# Side-chain swaps in a minibinder against a bacterial CRISPR-associated protein

The target is a bacterial CRISPR-associated protein.

Target sequence: MNLDWLEGFADPYLKTPFGQGVFLGGIILGMVAKYQVNNDDDIDSAPMFKQIMFGKMQRRDLLRHLSRVPELLRAYDIPYNFYVQQLARKAGDLLLQGSGEMGVDGNFVFSVAFLNASEYFWRIFGRPEEEKLEDEERGE

Starting binder sequence: MVEYIAGNLALQVFIENDKVYLRIVNIATGSYADMNLYDESTKGKSLEEILEEYAKRLESILEA

Co-folded model of the target and the binder:
Amino acid sequence: MNLDWLEGFADPYLKTPFGQGVFLGGIILGMVAKYQVNNDDDIDSAPMFKQIMFGKMQRRDLLRHLSRVPELLRAYDIPYNFYVQQLARKAGDLLLQGSGEMGVDGNFVFSVAFLNASEYFWRIFGRPEEEKLEDEERGE
Amino acid sequence: MVEYIAGNLALQVFIENDKVYLRIVNIATGSYADMNLYDESTKGKSLEEILEEYAKRLESILEA
Repeated sequence: MNLDWLEGFADPYLKTPFGQGVFLGGIILGMVAKYQVNNDDDIDSAPMFKQIMFGKMQRRDLLRHLSRVPELLRAYDIPYNFYVQQLARKAGDLLLQGSGEMGVDGNFVFSVAFLNASEYFWRIFGRPEEEKLEDEERGE
Repeated sequence: MVEYIAGNLALQVFIENDKVYLRIVNIATGSYADMNLYDESTKGKSLEEILEEYAKRLESILEA
């Protein structure tokens, strides 16, 4: 799990723990949406996509969605299940660490991460060539 | 409507029902999200000026 690039953001919002939590949350929930529609171009029909109030999300909404990640990962057979659960926990911790808020800045960052989620997801975990990384997901 | 494209994303700024919106589009899939920019920070700015501000932010996010 490679998260070193999170320190490389020039954007002031993404330099904050809260902003990084929002970005990670966007990546995770965006991948949930992709797998809900089996990686097709129908992402607009994903239950996750329909449940998100783009542009109007608050911290509590994002935390609520993140709390459901363990069940969603299992339901849709999303790769790196154990490690994505750890990442969701980290995102939640970052969101609770300070007094940040989403507002316009957070909703922009969330939307960028959500809509471009696979670019960042594979940067974190690596694209499975032989699915060996799924085999390291041991009995959770 | 004005547009900026970087990487797999497009930003569009437009007015609808007397409100200023930012649209973020994934170019490969066509999926998008809209945000109402009702913040005082858009007051007195052209759509091009608003787009330029968000384009800078997008570039700073993609640069990592």

Every structure and outcome here is computed by a prediction model, and none comes from a binding measurement.

## 1. Ala28 to Arg

Swapping the binder's loop residue Ala28 to Arg makes predicted binding stronger. Alanine has no steady target contact, and arginine only grazes the target's Asp41. Elsewhere, binder Thr29, Ser31 and Tyr38 gain contacts with target Asp40, Phe49 and Val104, respectively. A positive charge near an acidic loop may help, although no salt bridge appears. This mutant becomes the baseline.

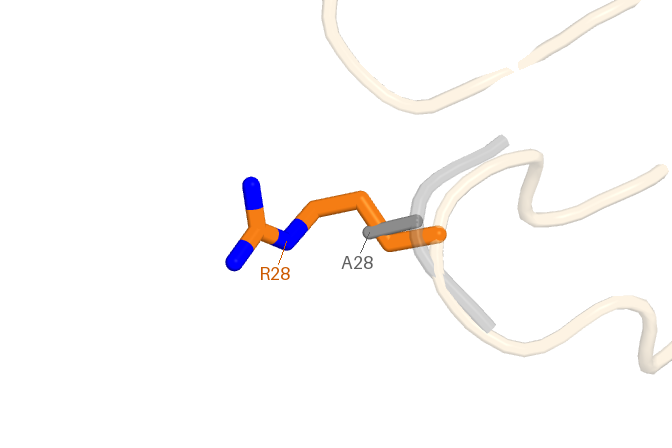
Ala28 to Arg, with the old side chain gray and the new one orange; target residues, blue in the close-ups, are too distant to appear here. Dashes in these pictures mark polar contacts in a single prediction; the discussion ignores those that don't recur across predictions.

## 2. Leu37 to Asn

With Leu37 changed to Asn in a binder loop, the mutant is a far poorer predicted binder. Leucine brushes target Val104, whereas asparagine lies against target Lys56. Binder Met35 also loses Val104, and Ser31 loses target Phe49. The leucine may support the local nonpolar packing more than its faint contact suggests, and it stays.

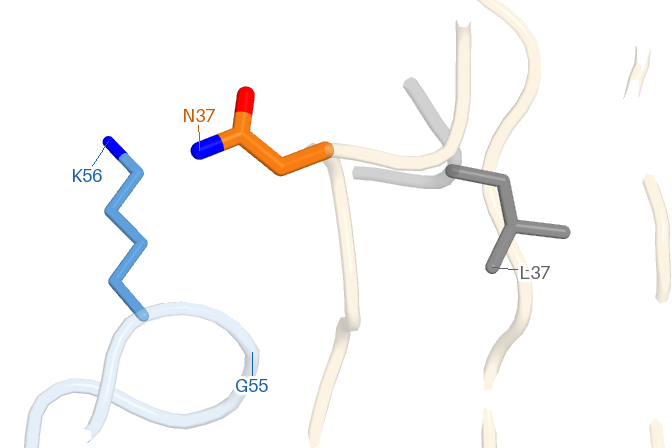
Leu37 to Asn near target Gly55 and Lys56, with the old binder laid onto the new pose.

## 3. Tyr54 to Phe

Tyr54 to Phe, in the binder's helix, is predicted to be harmless but no improvement. Both rings rest against target Phe108, and phenylalanine also touches target Val104. The hydroxyl therefore seems dispensable while the ring remains. The baseline keeps tyrosine.

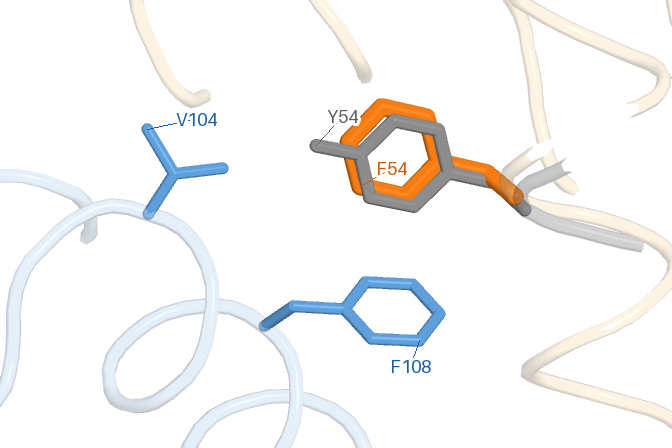
Tyr54 to Phe beside target Val104 and Phe108.

## 4. Met35 to Glu

Changing Met35 to Glu in the binder's fourth strand is computed to be unfavorable. Methionine spans the target's Gly55, Val104, Asn107 and Phe108. Glutamate reaches target Phe54 and hydrogen-bonds to Ser111, but gives up Val104 and Phe108. A carboxylate is costly to strip of water, and the new bond probably cannot repay that cost and the lost nonpolar contact. The swap is dropped.

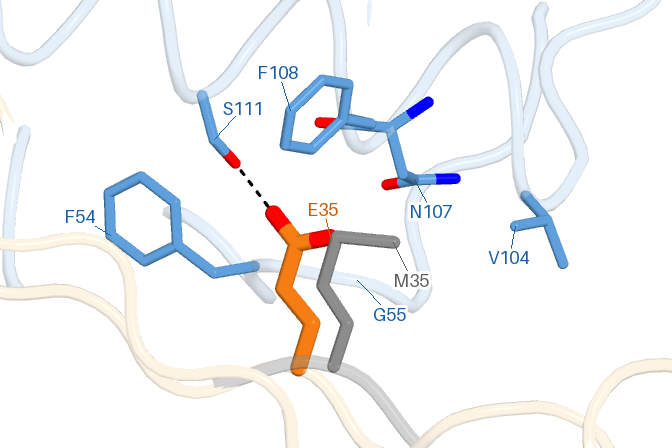
Met35 to Glu among target Phe54, Gly55, Val104, Asn107, Phe108 and Ser111.

## 5. Ser31 to His

Ser31 to His, on the same strand, leaves the binder less likely to bind, by the model. Serine touches target Phe49, and histidine adds Ile43 and Asp44. The extra contact brings no benefit, perhaps because a ring is too bulky for this spot. Serine is retained.

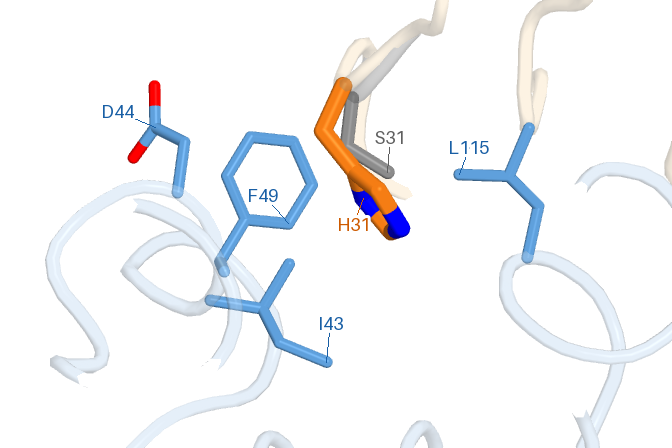
Ser31 to His with target Ile43, Asp44, Phe49 and Leu115.

## 6. Asn26 to Asp and Ala64 to Gly

This mutant combines Asn26 to Asp, in the binder's third strand, with Ala64 to Gly at its C-terminus, and predicted binding is weaker. Asparagine hydrogen-bonds to the backbone of target Leu115, while aspartate, which lacks the amide donor, only skims that residue. Glycine keeps a backbone hydrogen bond to target Arg123 but loses alanine's contact with Phe9. Either loss could matter, and neither swap is kept.

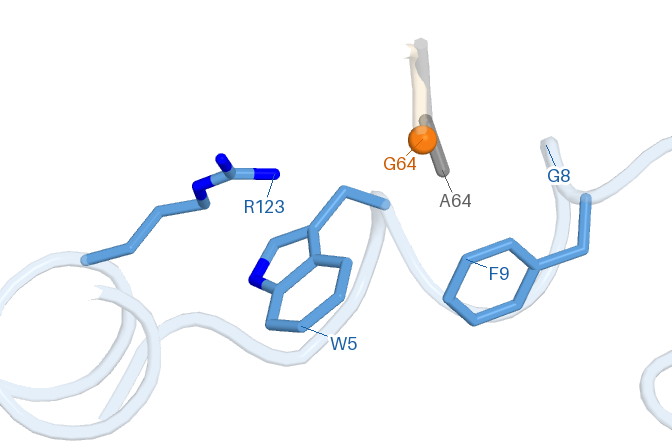
Ala64 to Gly near target Trp5, Gly8, Phe9 and Arg123.

## 7. Ala33 to Gln

Replacing Ala33 with Gln in the binder's fourth strand is predicted to be harmful. Alanine touches only target Phe54. Glutamine extends to Phe49, Ser111 and Leu115 and hydrogen-bonds to Ser111, while binder Leu9 loses target Asn116. A plausible reading is that the strand sits best with a small side chain here, so alanine stays.

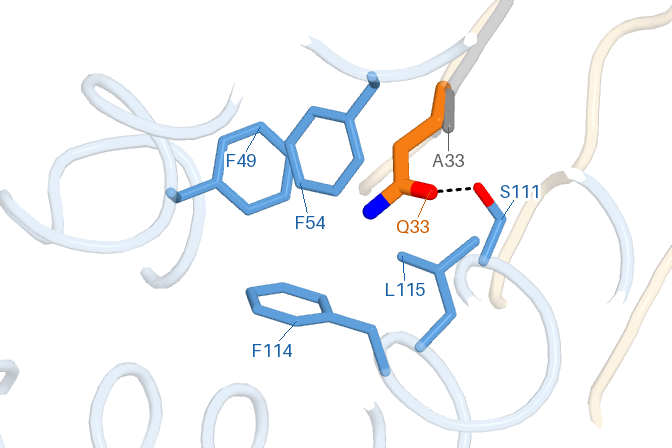
Ala33 to Gln among target Phe49, Phe54, Ser111, Phe114 and Leu115.

## 8. Arg57 to Leu

When Arg57 in the binder's helix is swapped to Leu, the mutant is much less likely to bind, by the model. Arginine forms salt bridges with target Asp11 and Asp105 and lies against Phe108. With leucine, the model cannot place the binder reliably, so no new contacts can be described. The charge pairing probably helps anchor the helix, and arginine remains.

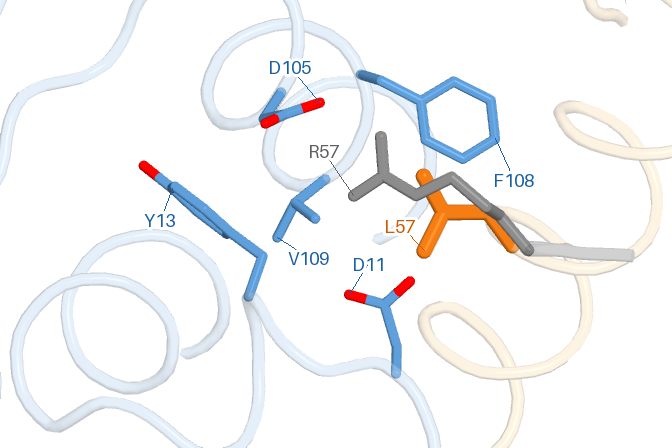
Arg57 to Leu, laid onto the earlier design's pose, with target Asp11, Tyr13, Asp105, Phe108 and Val109.

## 9. Met35 to Tyr and Leu62 to Met

Met35 to Tyr in the binder's sheet, together with Leu62 to Met in its helix, is computed to be strongly unfavorable. Tyrosine meets target Phe54 and Gly55 but abandons Val104, Asn107 and Phe108. Position 62 makes only glancing contact with target Asn116 and Tyr120, before and after. The contacts cast more suspicion on the tyrosine, though the pairing prevents a firm attribution. Both swaps are discarded.

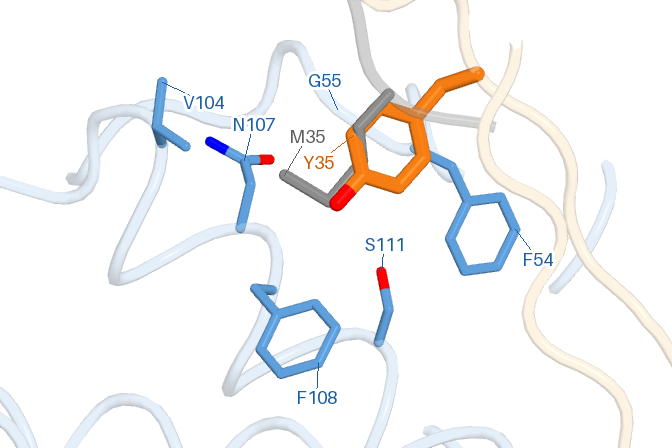
Met35 to Tyr with target Phe54, Gly55, Val104, Asn107, Phe108 and Ser111.

## 10. Arg57 to Tyr

Arg57 to Tyr in the binder makes predicted binding much weaker. Tyrosine hydrogen-bonds to target Asp11 and contacts Leu14, Phe108 and Val109, but the salt bridges to Asp11 and Asp105 are gone. Taken with the leucine mutant, this suggests that neutral side chains cannot replace a positive charge between these aspartates. The baseline is unchanged.

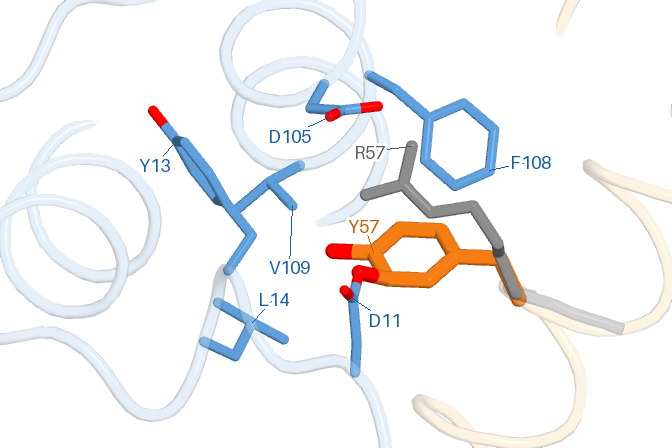
Arg57 to Tyr among target Asp11, Tyr13, Leu14, Asp105, Phe108 and Val109.

## 11. Ser41 to Gln and Ser60 to Asp

Swapping Ser41 to Gln in a binder loop and Ser60 to Asp in the helix gives a better predicted binder. Ser41 has no steady target contact, whereas the longer glutamine reaches target Val104. Asp60 keeps serine's contacts with target Ala10 and Asp11, although it brings like charges close together. The new Val104 contact may outweigh that repulsion, but neither swap is tested alone. Both enter the baseline.

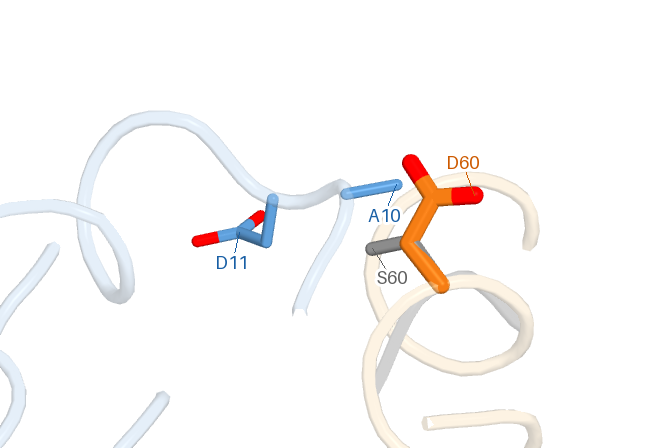
Ser60 to Asp beside target Ala10 and Asp11.

## 12. Ala33 to Tyr and Leu58 to Met

The pair Ala33 to Tyr, in the binder's sheet, and Leu58 to Met, in its helix, is predicted to be very harmful. Tyrosine keeps target Phe54, adds Gly55 and hydrogen-bonds to Ser111. Methionine only brushes target Phe108 and Val112, where leucine sits firmly against Val112. Crowding at position 33 would agree with the glutamine result, but looser packing at 58 could also contribute. Neither is carried forward.

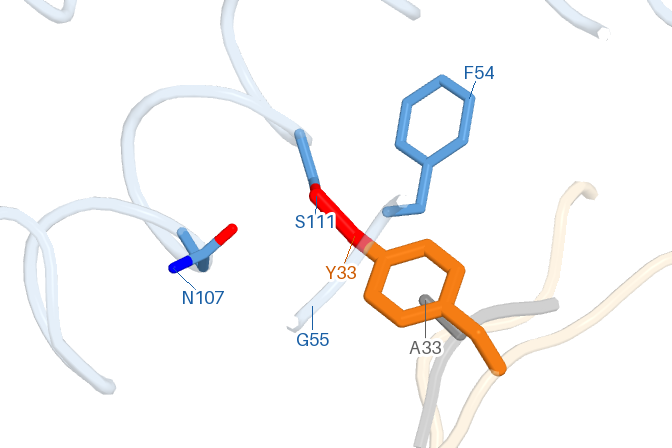
Ala33 to Tyr with target Phe54, Gly55, Asn107 and Ser111, the old binder laid onto the new pose.

## 13. Ser31 to Ala

Predicted binding is about the same when the binder's Ser31 is swapped to Ala. Both side chains touch target Phe49, and the loss of a hydrogen bond from binder Asn8 to target Asn116 has no evident cost. Set beside histidine, alanine suggests that small size matters more here than the hydroxyl. The baseline keeps serine.

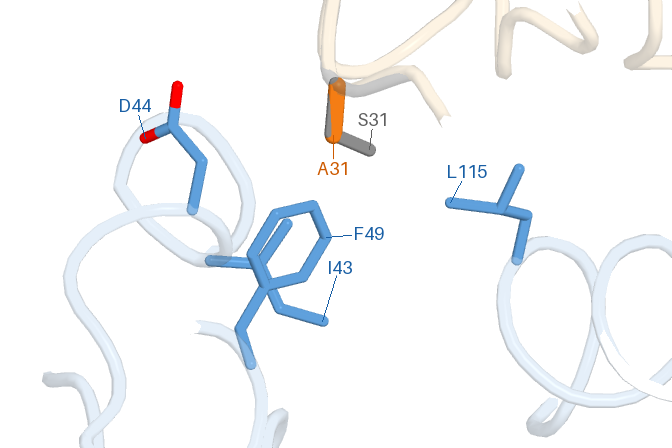
Ser31 to Ala near target Ile43, Asp44, Phe49 and Leu115.

## 14. Asn26 to Met and Ser31 to Phe

Asn26 to Met with Ser31 to Phe, on neighboring binder strands, is computed to be unfavorable. Methionine trades the hydrogen bond to the backbone of target Leu115 for contact with Ile43. Phenylalanine touches target Phe54 as well as Phe49, and binder Ile24 loses Leu115. Both the missing amide and the bulk at 31 echo earlier mutants, so either may be responsible. The pair is dropped.

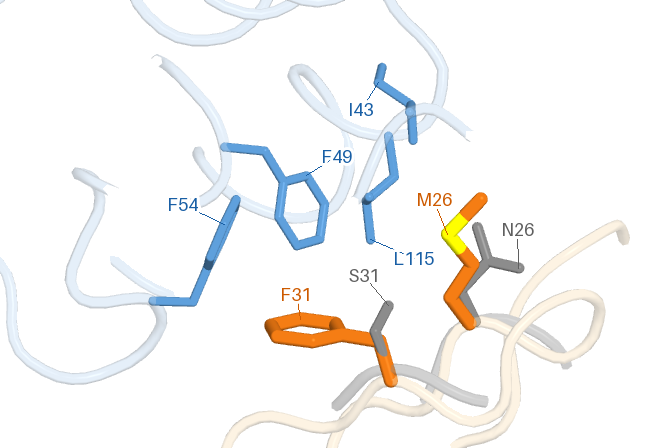
Ser31 to Phe and Asn26 to Met with target Ile43, Phe49, Phe54 and Leu115, the old binder laid onto the new pose.

## 15. Leu22 to Phe

Leu22 to Phe, in the binder's third strand, yields a poorer predicted binder. Either residue contacts target Phe108, so the local contacts do not explain the result. Elsewhere, binder Asn8 loses its hydrogen bond to target Glu119 and Thr29 loses target Asp40, which may mean the larger ring shifts the sheet. Leucine stays.

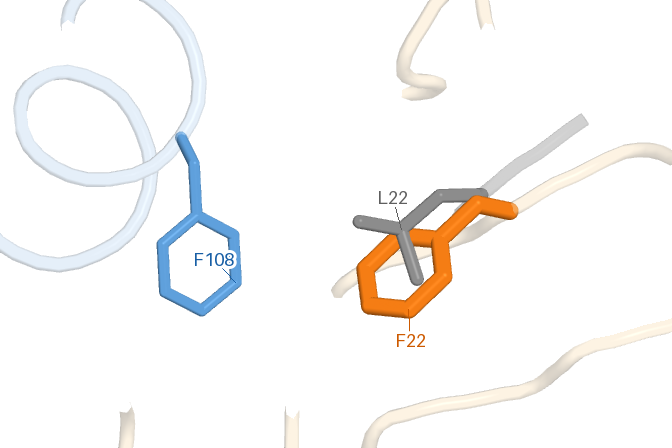
Leu22 to Phe against target Phe108.

## 16. Ile61 to Met

Ile61 to Met, near the end of the binder's helix, is predicted to be helpful. Isoleucine contacts target Asp11, Leu14, Phe23 and Phe108. Methionine keeps Leu14 and Phe23, exchanges the others for Val109 and Val112, and hydrogen-bonds through its backbone to target Tyr120. Binder Asp60 also gains contact with target Phe9 and a hydrogen bond to the backbone of Ala10. A flexible, unbranched chain seems to fit this hydrophobic patch better, and the mutant becomes the baseline.

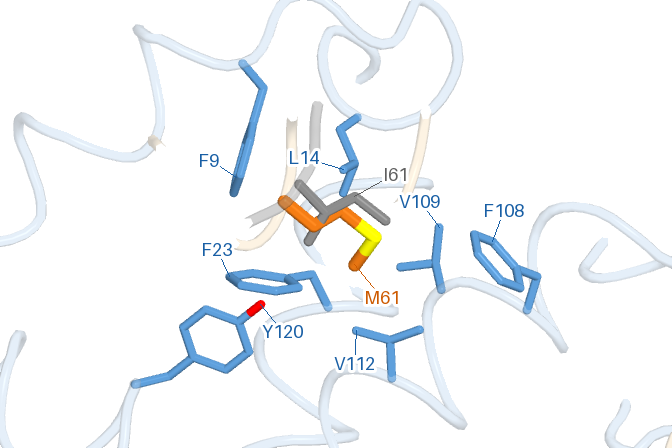
Ile61 to Met among target Phe9, Leu14, Phe23, Phe108, Val109, Val112 and Tyr120.

## 17. Ile24 to Met

With Ile24 swapped to Met in the binder's third strand, predicted binding is far weaker. Methionine retains target Phe108 and Leu115 and adds Ser111 and Val112, but binder Leu9 loses target Leu115 and Asn116. Branched isoleucine generally suits strands, and the longer chain may displace its neighbors. What helps in the helix does not transfer here, so isoleucine remains.

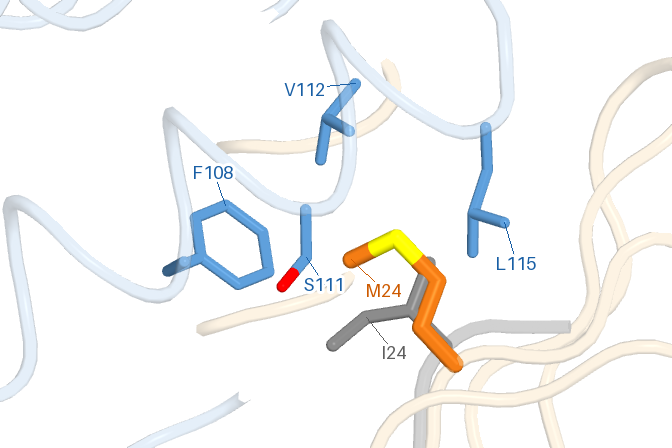
Ile24 to Met with target Phe108, Ser111, Val112 and Leu115.

## 18. Met35 to Phe

Met35 to Phe makes the binder less likely to bind, by the model. The ring keeps target Phe108 and touches Gly55, but loses Val104 and Asn107. Glutamate and tyrosine also lose Val104, suggesting that this site needs a chain that is both nonpolar and flexible. Methionine is retained.

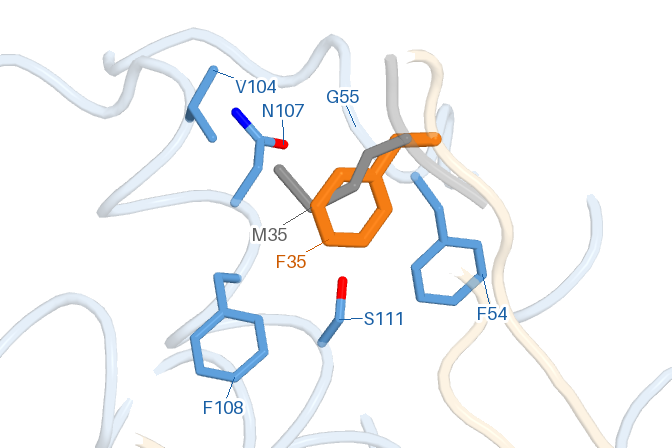
Met35 to Phe beside target Phe54, Gly55, Val104, Asn107, Phe108 and Ser111.

## 19. Met61 to Phe

Swapping the binder's Met61 to Phe is computed to be highly unfavorable. Phenylalanine keeps methionine's nonpolar partners and adds target Phe9 and Phe108, yet the backbone hydrogen bond to Tyr120 disappears. A rigid ring may hold the helix end out of position, in a patch that accepts isoleucine and prefers methionine. The swap is not kept.

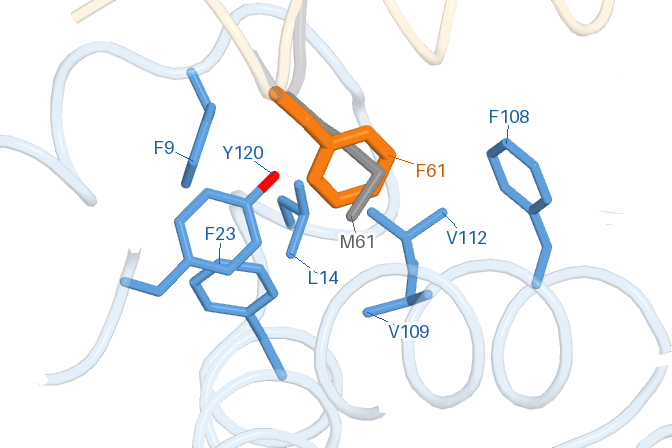
Met61 to Phe among target Phe9, Leu14, Phe23, Phe108, Val109, Val112 and Tyr120.

## What the predictions favor

The best design is mutant 16, which carries Ala28 to Arg, Ser41 to Gln, Ser60 to Asp and Ile61 to Met. It is a far better predicted binder than the starting design, and its interface is modelled with confidence.

Final binder sequence: MVEYIAGNLALQVFIENDKVYLRIVNIRTGSYADMNLYDEQTKGKSLEEILEEYAKRLEDMLEA

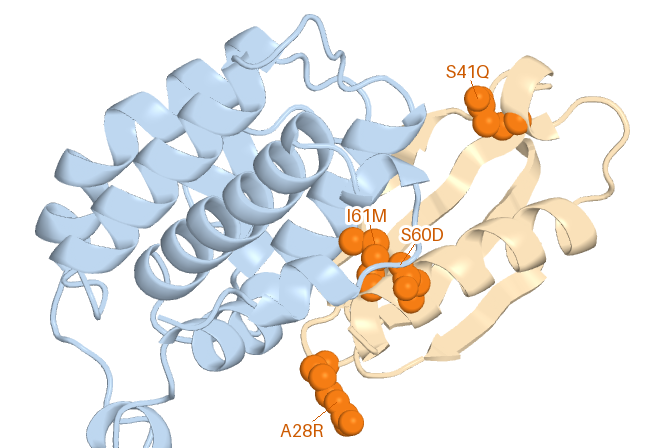
The final complex, with the target pale blue, the binder pale orange and the side chains that differ from the start as orange spheres.

The predictions favor a closely fitted nonpolar surface around target Phe108, supplied by binder Leu22, Ile24, Met35 and an aromatic ring at 54. Binder Leu58 covers target Val112, and flexible Met61 suits the patch formed by target Leu14, Phe23, Val109 and Val112. Arginine is favored at 57, where it pairs with target Asp11 and Asp105.

Toward the edges, the model prefers small residues at binder positions 31 and 33, facing target Phe49 and Phe54, and an arginine at 28 near the target's acidic loop. Binder Leu37 is worth keeping despite its faint contact. Asn26, with its hydrogen bond to the target backbone, and the Gln41 and Asp60 pair are supported only by double mutants.

The swaps to avoid, by these predictions, are those that remove the charge at 57, put a charge at 35, lengthen Ile24, enlarge 31 or 33, or place rings at 22, 35 or 61. Several of them add contacts or hydrogen bonds and still weaken predicted binding, so a side chain's fit appears to matter more than how much of the target it reaches.